Nanobody edits against a Parcubacteria RelE/StbE toxin

The target is a type II toxin-antitoxin system mRNA interferase toxin of the RelE/StbE family, from the Parcubacteria group.

Target sequence: MHILYHKDFKKDYKKAPKKVREQFKERRTLFEQDRAHPLLEDHPLKQNWQGTRSFNINCDWRVVYRLLAEGVVEIVAMGTHHQLYGK

Starting nanobody, numbered sequentially along the chain: QVQLQESGGGLVQAGGSLRLSCAAAGRTSRLYAMGWFRQAPGKEREFVGTMRLRPGKTYYADSVKGRFIISRDNAKNTVYLQMNSLKPEDTAVYYCAATSRGEDPVDAEWYWGQGTQVTVSS

Backbone model:
């Protein structure tokens, strides 16, 4: 798998707590090995995020990404459920 | 820190072929991938294909799969895009892109060429 990082994701990542950044790296490894792993809860997003997918970092924090091609992923955002989806 | 120069663009008739080149200069030892994006007027930039430089595995957008081939010459720090069976829809400015990667996402740097025009006439 080839992972690309959008500039918006890099901004989100820099603002995240250190613990969340480390958890991201662990979940990134799991995502690269097995995108269907139950802990990820990988699923397509709807409405304002149409055309993207999400996986979990932890109980609150999420990664938003796009599939550019088979085996090529662009991570476009990271945040809490509230930050990404609003009220 | 890395400079990319595209060449090889031009005008070609539908069904024809072109080969684009992207030469990388500077601190190229840290590059993780090199590839191609394209942008037609009034459209968003579109992923075309990429090569993960170690071990050389290639990836393509569905719209070009089977028609475009990415290769490299390690001695020249150059990546190529062989474009076959060209269609008018392939008309765009083609950009070479390269990225470095560290363990931390903040260490991922993007480098872009100036672009080269490819025009496919019907």

Every structure and every effect on binding described here is a computer prediction, not a measurement.

Mutant 1. Y59F/D104L is under evaluation, and the result is a looser predicted binder than the starting design. In the start, CDR2 residue Y59 lies against target H2, G71 and V72, while CDR3 residue D104 hydrogen-bonds to target Y13 and forms a salt bridge with target K25. Leucine can form neither bond, but the mutant cannot be placed reliably on the target, so the cause is uncertain. The start remains the current lead.

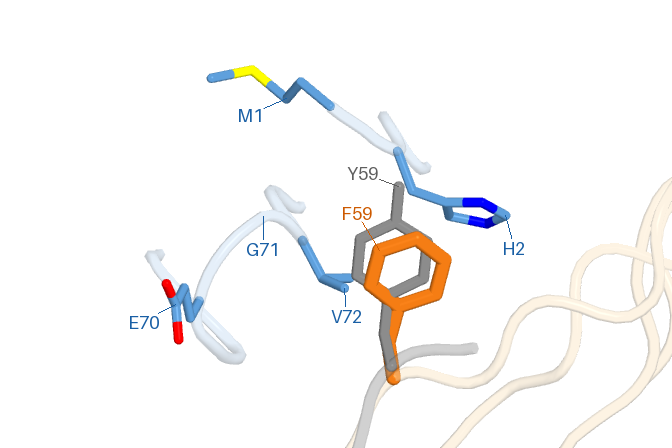
Y59F beside target M1, H2, E70, G71 and V72, with the old side chain gray, the new one orange and target residues blue. Each close-up shows one of several predicted models, with close polar atoms joined by dashes; the description keeps to bonds found in a majority of the models.

Mutant 2. Summary for D104I: a large predicted setback. This edit alone leaves the nanobody without a dependable binding orientation. The likely reason is that target Y13 and K25 suit a charged hydrogen-bond acceptor, which a hydrocarbon side chain cannot replace.

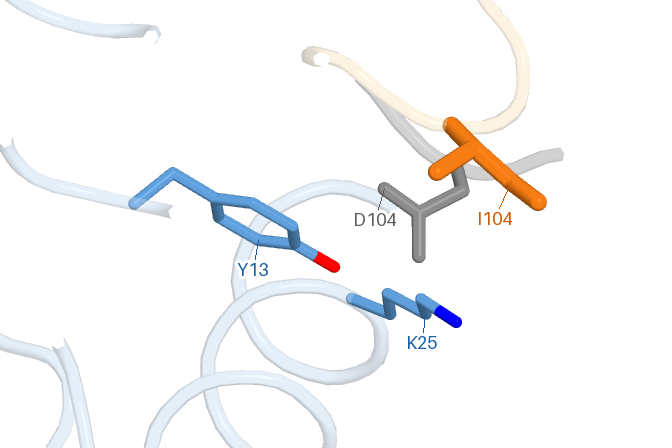
D104I with target Y13 and K25.

Mutant 3. Y59M is worth a look, because it hardly moves predicted binding. Methionine keeps the contact with target G71 and V72 and gives up target H2, so the aromatic ring appears dispensable. The edit is not carried forward.

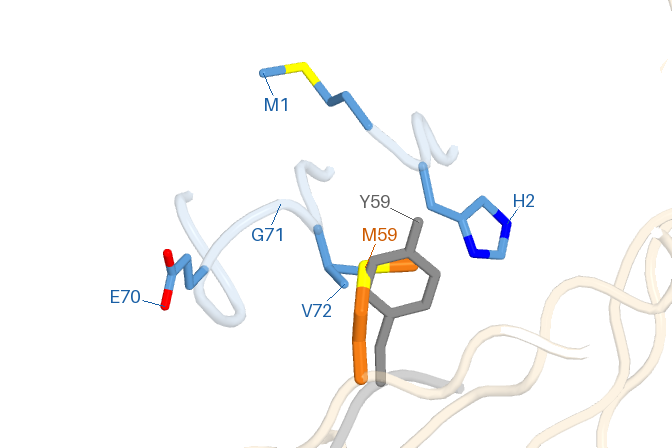
Y59M with target H2, G71 and V72.

Mutant 4. With R52E/R101P, predicted binding stays about where it is. CDR2 position 52 only grazes the target's N-terminus with either side chain. In CDR3, proline removes a salt bridge to target E32, but also a positive charge close to target R28, and these effects may cancel. Neither edit is kept.

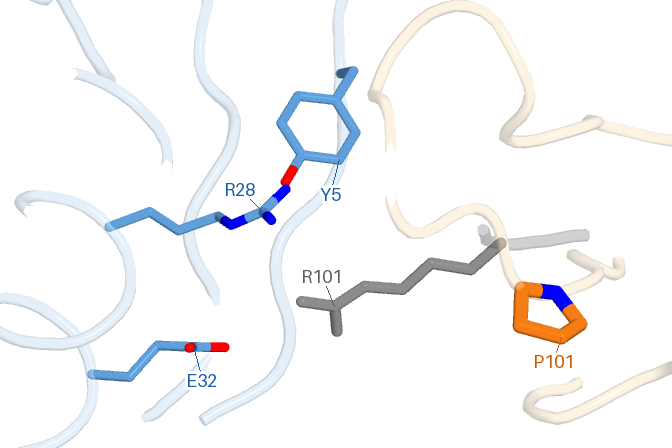
R101P with target Y5, R28 and E32.

Mutant 5. Y59N/V106E is evaluated next, and is predicted to bind about as tightly as the current lead. Asparagine keeps contact with target V72 and hydrogen-bonds to the backbone of target E70, while binder R52 settles against target H2. In CDR3, glutamate rests on target Y13 and K14 as valine does, so both positions seem to accept polar side chains. The current lead stands.

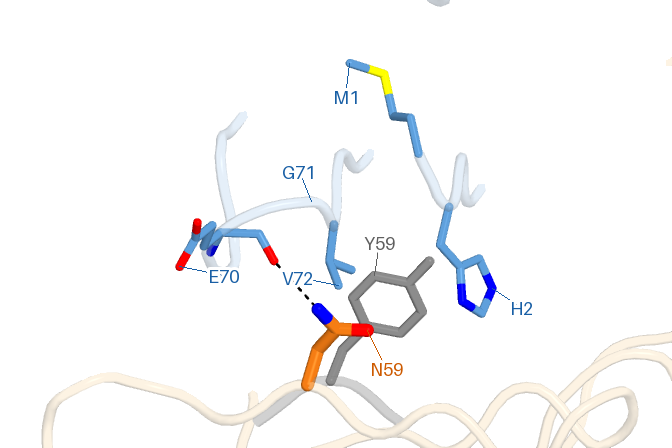
Y59N with target H2, E70, G71 and V72.

Mutant 6. Summary for Y32F/A108Y: a large predicted improvement. CDR1 position 32 touches target H2 with or without its hydroxyl. CDR3 position 108 keeps its backbone hydrogen bond to target K10, and the tyrosine now covers strand residues L4 and Y5 of the target. Binder R52 also gains contact with target H2 and a hydrogen bond to the backbone of target M1. Better coverage of the strand is a plausible explanation, although neither edit is tested alone. This becomes the current lead.

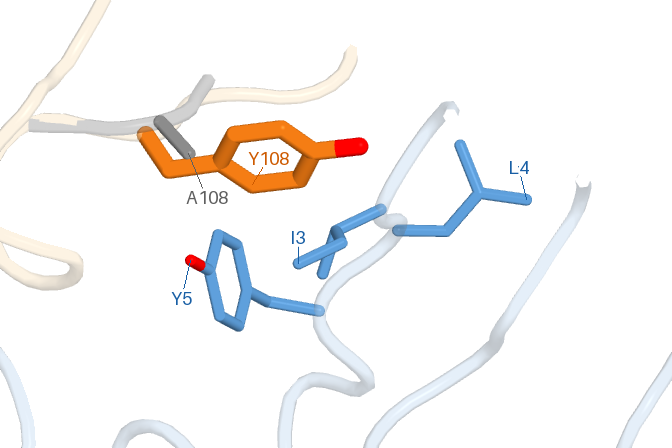
A108Y with target I3, L4 and Y5.

Mutant 7. A33Y/R52Y is worth a look, because it sharply impairs predicted binding. The new CDR1 tyrosine reaches target L4, and binder Y52 still meets target H2 but lacks arginine's bond to the target M1 backbone. Binder F32 loses target H2, and binder K65 loses a salt bridge to target E70. The added rings may crowd this area, and both are dropped.

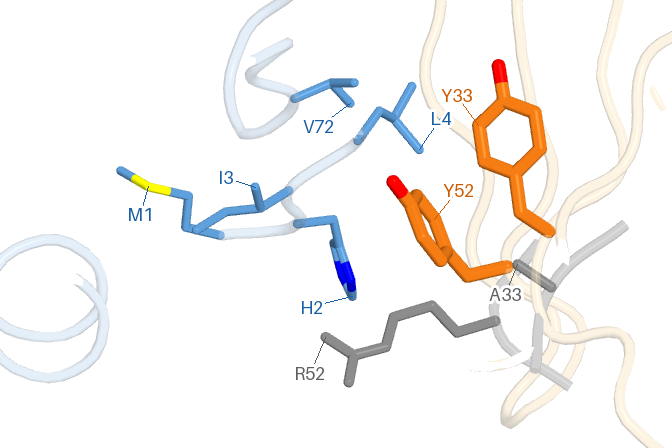
A33Y/R52Y with target M1, H2, I3, L4 and V72.

Mutant 8. With Y59W/D104Y, predicted binding goes down steeply, and the current lead stays. No trustworthy complex emerges, so there are no new contacts to interpret. The result fits the earlier losses on removing the carboxylate of binder D104, though the bulky tryptophan may contribute.

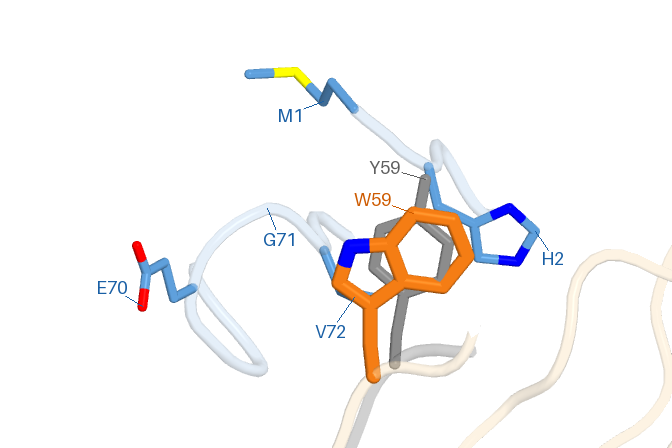
Y59W with target H2, G71 and V72.

Mutant 9. The edit under evaluation is Y108Q, and predicted binding is about as tight as in the current lead. Glutamine keeps the contacts with target Y5 and K10, and trades packing against target L4 for hydrogen bonds to the backbone of target I3 and Y5. These may offset the loss of bonds from binder D104 to target Y13 and from binder E109 to target K10. Tyrosine is retained.

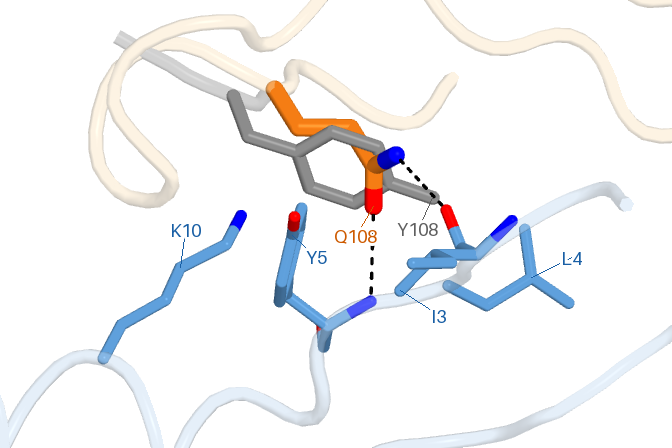
Y108Q with target I3, L4, Y5 and K10.

Mutant 10. Summary for R101G/W110K: a predicted improvement. Binder R101 has no lasting target contact by this stage, and glycine makes none. Further along CDR3, tryptophan lies on target L4 and hydrogen-bonds to the target Y5 backbone, whereas lysine only brushes target Y5 and E74. Attraction to that glutamate may help, but the contacts do not explain the gain. Both edits enter the current lead.

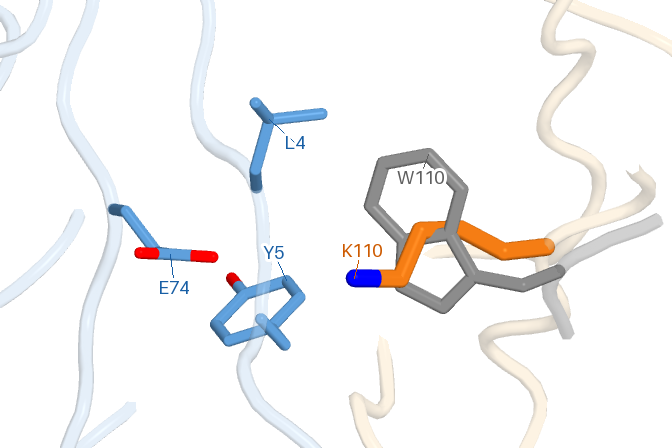
W110K with target L4, Y5 and E74.

Mutant 11. Y108E/K110W deserves a look, because it greatly weakens predicted binding. The restored tryptophan regains target L4, and binder V106 gains target Y13. Glutamate loses target L4 and forms a salt bridge with target K10, while binder E109 loses its own. The new charge thus seems only to displace an existing pairing, though the reversal at position 110 may also cost something. Neither edit is kept.

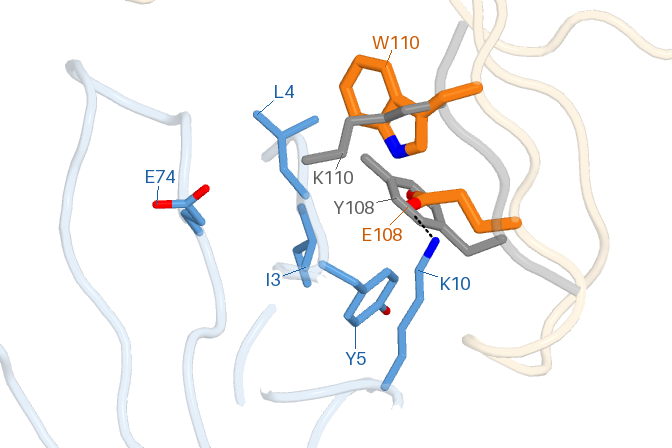
Y108E/K110W with target L4, Y5, K10 and E74.

Mutant 12. What happens to predicted binding with T99E is that it goes up. Threonine in CDR3 scarcely reaches target L4, whereas the longer glutamate lies against it and hydrogen-bonds to target H2. Binder framework residue F37 also comes onto target L4. Glutamate probably suits this spot by offering methylene groups to the leucine and an acceptor to the histidine. This becomes the current lead.

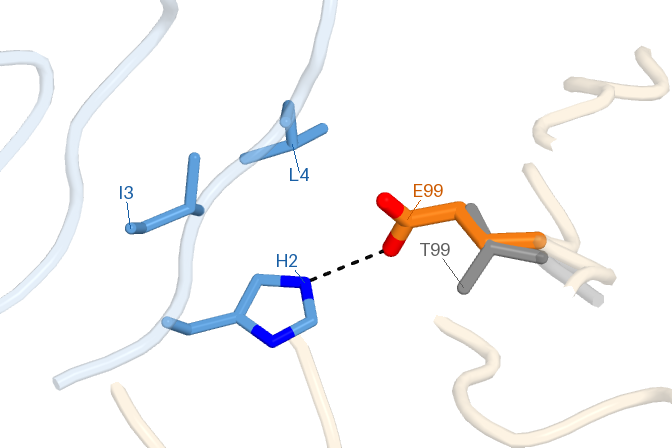
T99E with target H2, I3 and L4.

Mutant 13. R52L/E103Q is evaluated, and is predicted to bind about as tightly as the current lead, which stays. Leucine keeps arginine's packing against target H2 without the hydrogen bond, and binder T50 slips off that histidine. In CDR3, glutamine loses the salt bridge to target R28 but keeps the backbone hydrogen bond to it. Neither charge appears essential.

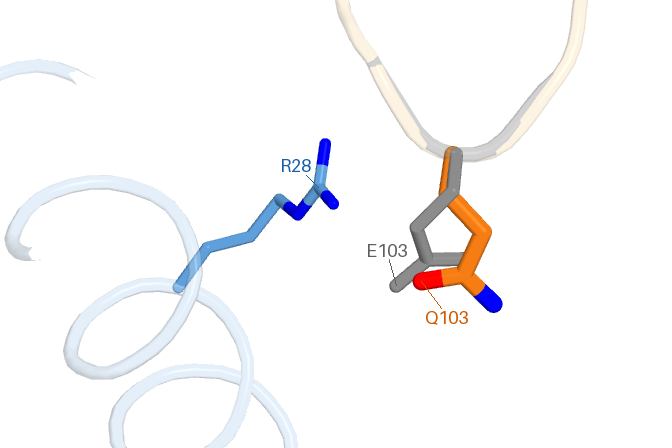
E103Q with target R28.

Mutant 14. Summary for R52G/Y108E: a large predicted setback. Glycine abandons target H2, and glutamate again exchanges target L4 for a salt bridge with target K10. Binder F32 also loses target H2, and binder F37 and E99 lose target L4. Added packing of binder D104 and V106 against target K25 and Y13 apparently cannot make up for a looser hold on the strand. Either edit could be responsible, and both are dropped.

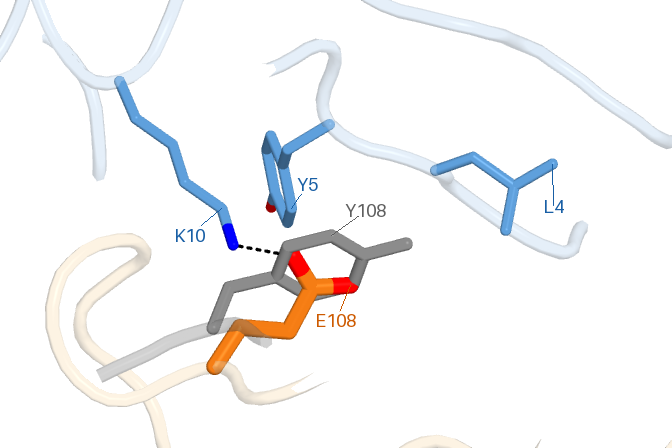
Y108E with target L4, Y5 and K10.

Mutant 15. P105F is worth a look, because it impairs predicted binding. This CDR3 proline nestles among target aromatics Y5, F9, Y13 and F24. Phenylalanine loses target F24 and touches target K10 instead. Binder Y108 gains a hydrogen bond to the target Y5 backbone, but binder D104 parts from target Y13 and binder F32 from target H2. The ring is probably too large to sit as proline does, and proline stays.

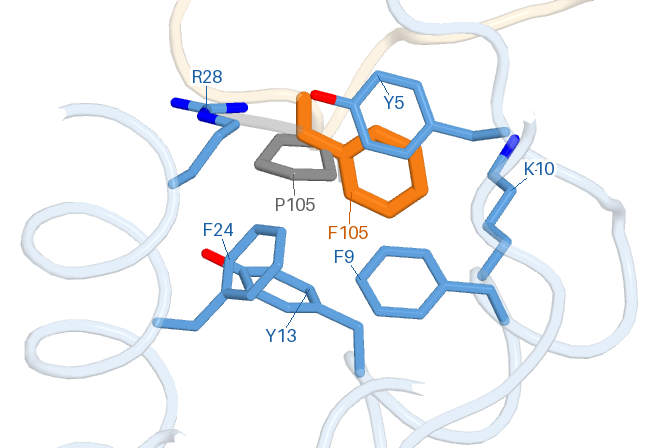
P105F with target Y5, F9, K10, Y13 and F24.

Mutant 16. With Y59F/P105D, predicted binding falls a long way. Phenylalanine keeps tyrosine's packing but loses the hydrogen bond to the target M1 backbone seen in the current lead. Aspartate all but leaves the aromatic cluster, and binder V106 moves onto target Y5 and F9. Binder F32, F37 and E99 lose their packing on the target strand. The cost of burying a charge is the likelier cause, and neither edit is kept.

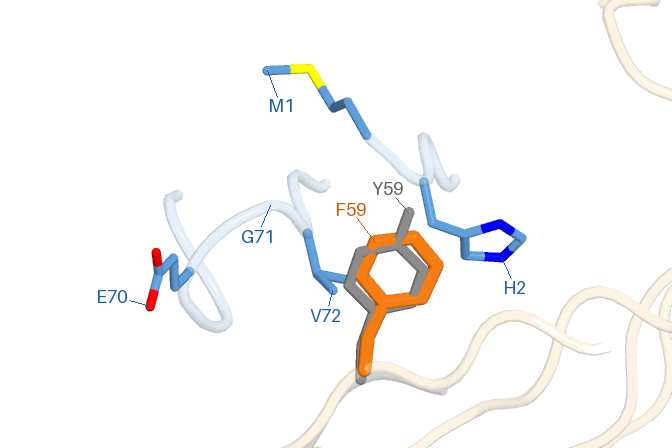
Y59F with target M1, H2, G71 and V72.

Mutant 17. The edit under evaluation is P105E, and it gives a far looser predicted binder than the current lead. Glutamate only skims target Y5 and R28. Binder V106 shifts as in the previous mutant, and the same strand contacts disappear. With binder Y59 untouched, an acid at position 105 is enough to cause the loss, probably because the aromatic pocket cannot replace the water around a carboxylate. The edit is dropped.

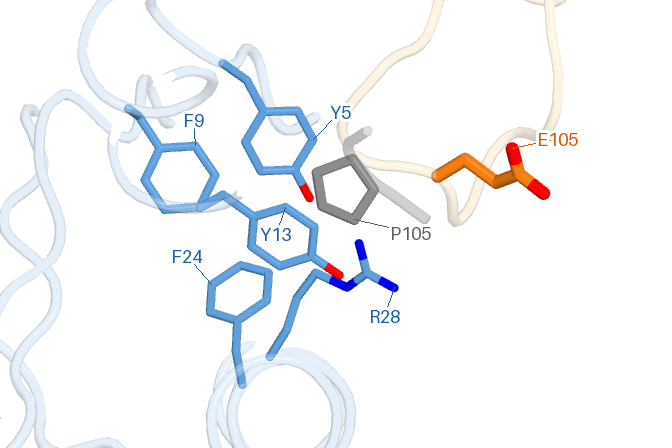
P105E with target Y5, F9, Y13, F24 and R28.

The best design overall is mutant 12, which carries Y32F/T99E/R101G/A108Y/W110K. It is predicted to bind far better than the start, and its interface is modelled with confidence.

Final sequence: QVQLQESGGGLVQAGGSLRLSCAAAGRTSRLFAMGWFRQAPGKEREFVGTMRLRPGKTYYADSVKGRFIISRDNAKNTVYLQMNSLKPEDTAVYYCAAESGGEDPVDYEKYWGQGTQVTVSS

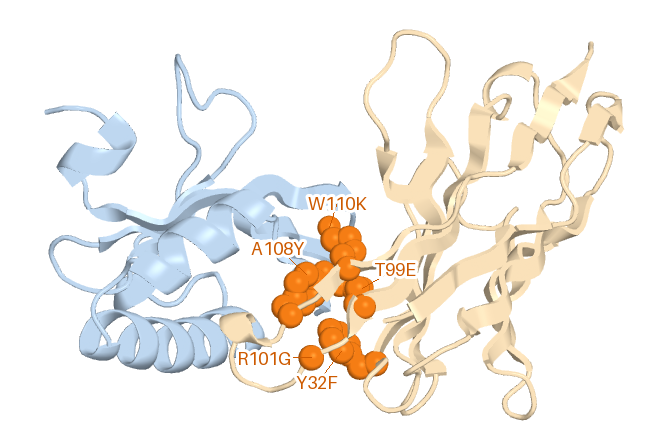
The final complex, with the target pale blue, the binder pale orange and the side chains that differ from the start as orange spheres.

The predictions favor a binder that holds both the target's N-terminal strand and its neighboring helices. On the strand, binder F32, T50, R52 and Y59 surround target H2, binder F37 and Y108 cover target L4, and binder E99 engages both. That glutamate is the only gain traced to a single edit, since F32 with Y108 and G101 with K110 are favored as pairs. Binder position 108 accepts tyrosine or glutamine, while both mutants with glutamate there fare badly. Framework F47 rests on target L68, A69 and V72, and binder E109 and K110 pair with target K10 and E74, respectively.

At the helices, the predictions favor a compact, nonpolar proline at binder position 105 for the aromatic pocket, and aspartate at 104 for target Y13 and K25. Elsewhere there is some latitude, as Y59M, Y59N/V106E and R52L/E103Q each leave predicted binding about level. The predictions argue against hydrophobic replacements at 104, an acid or a large ring at 105, tyrosines at 33 and 52 together, and a new salt bridge that comes at the expense of packing on target H2 and L4.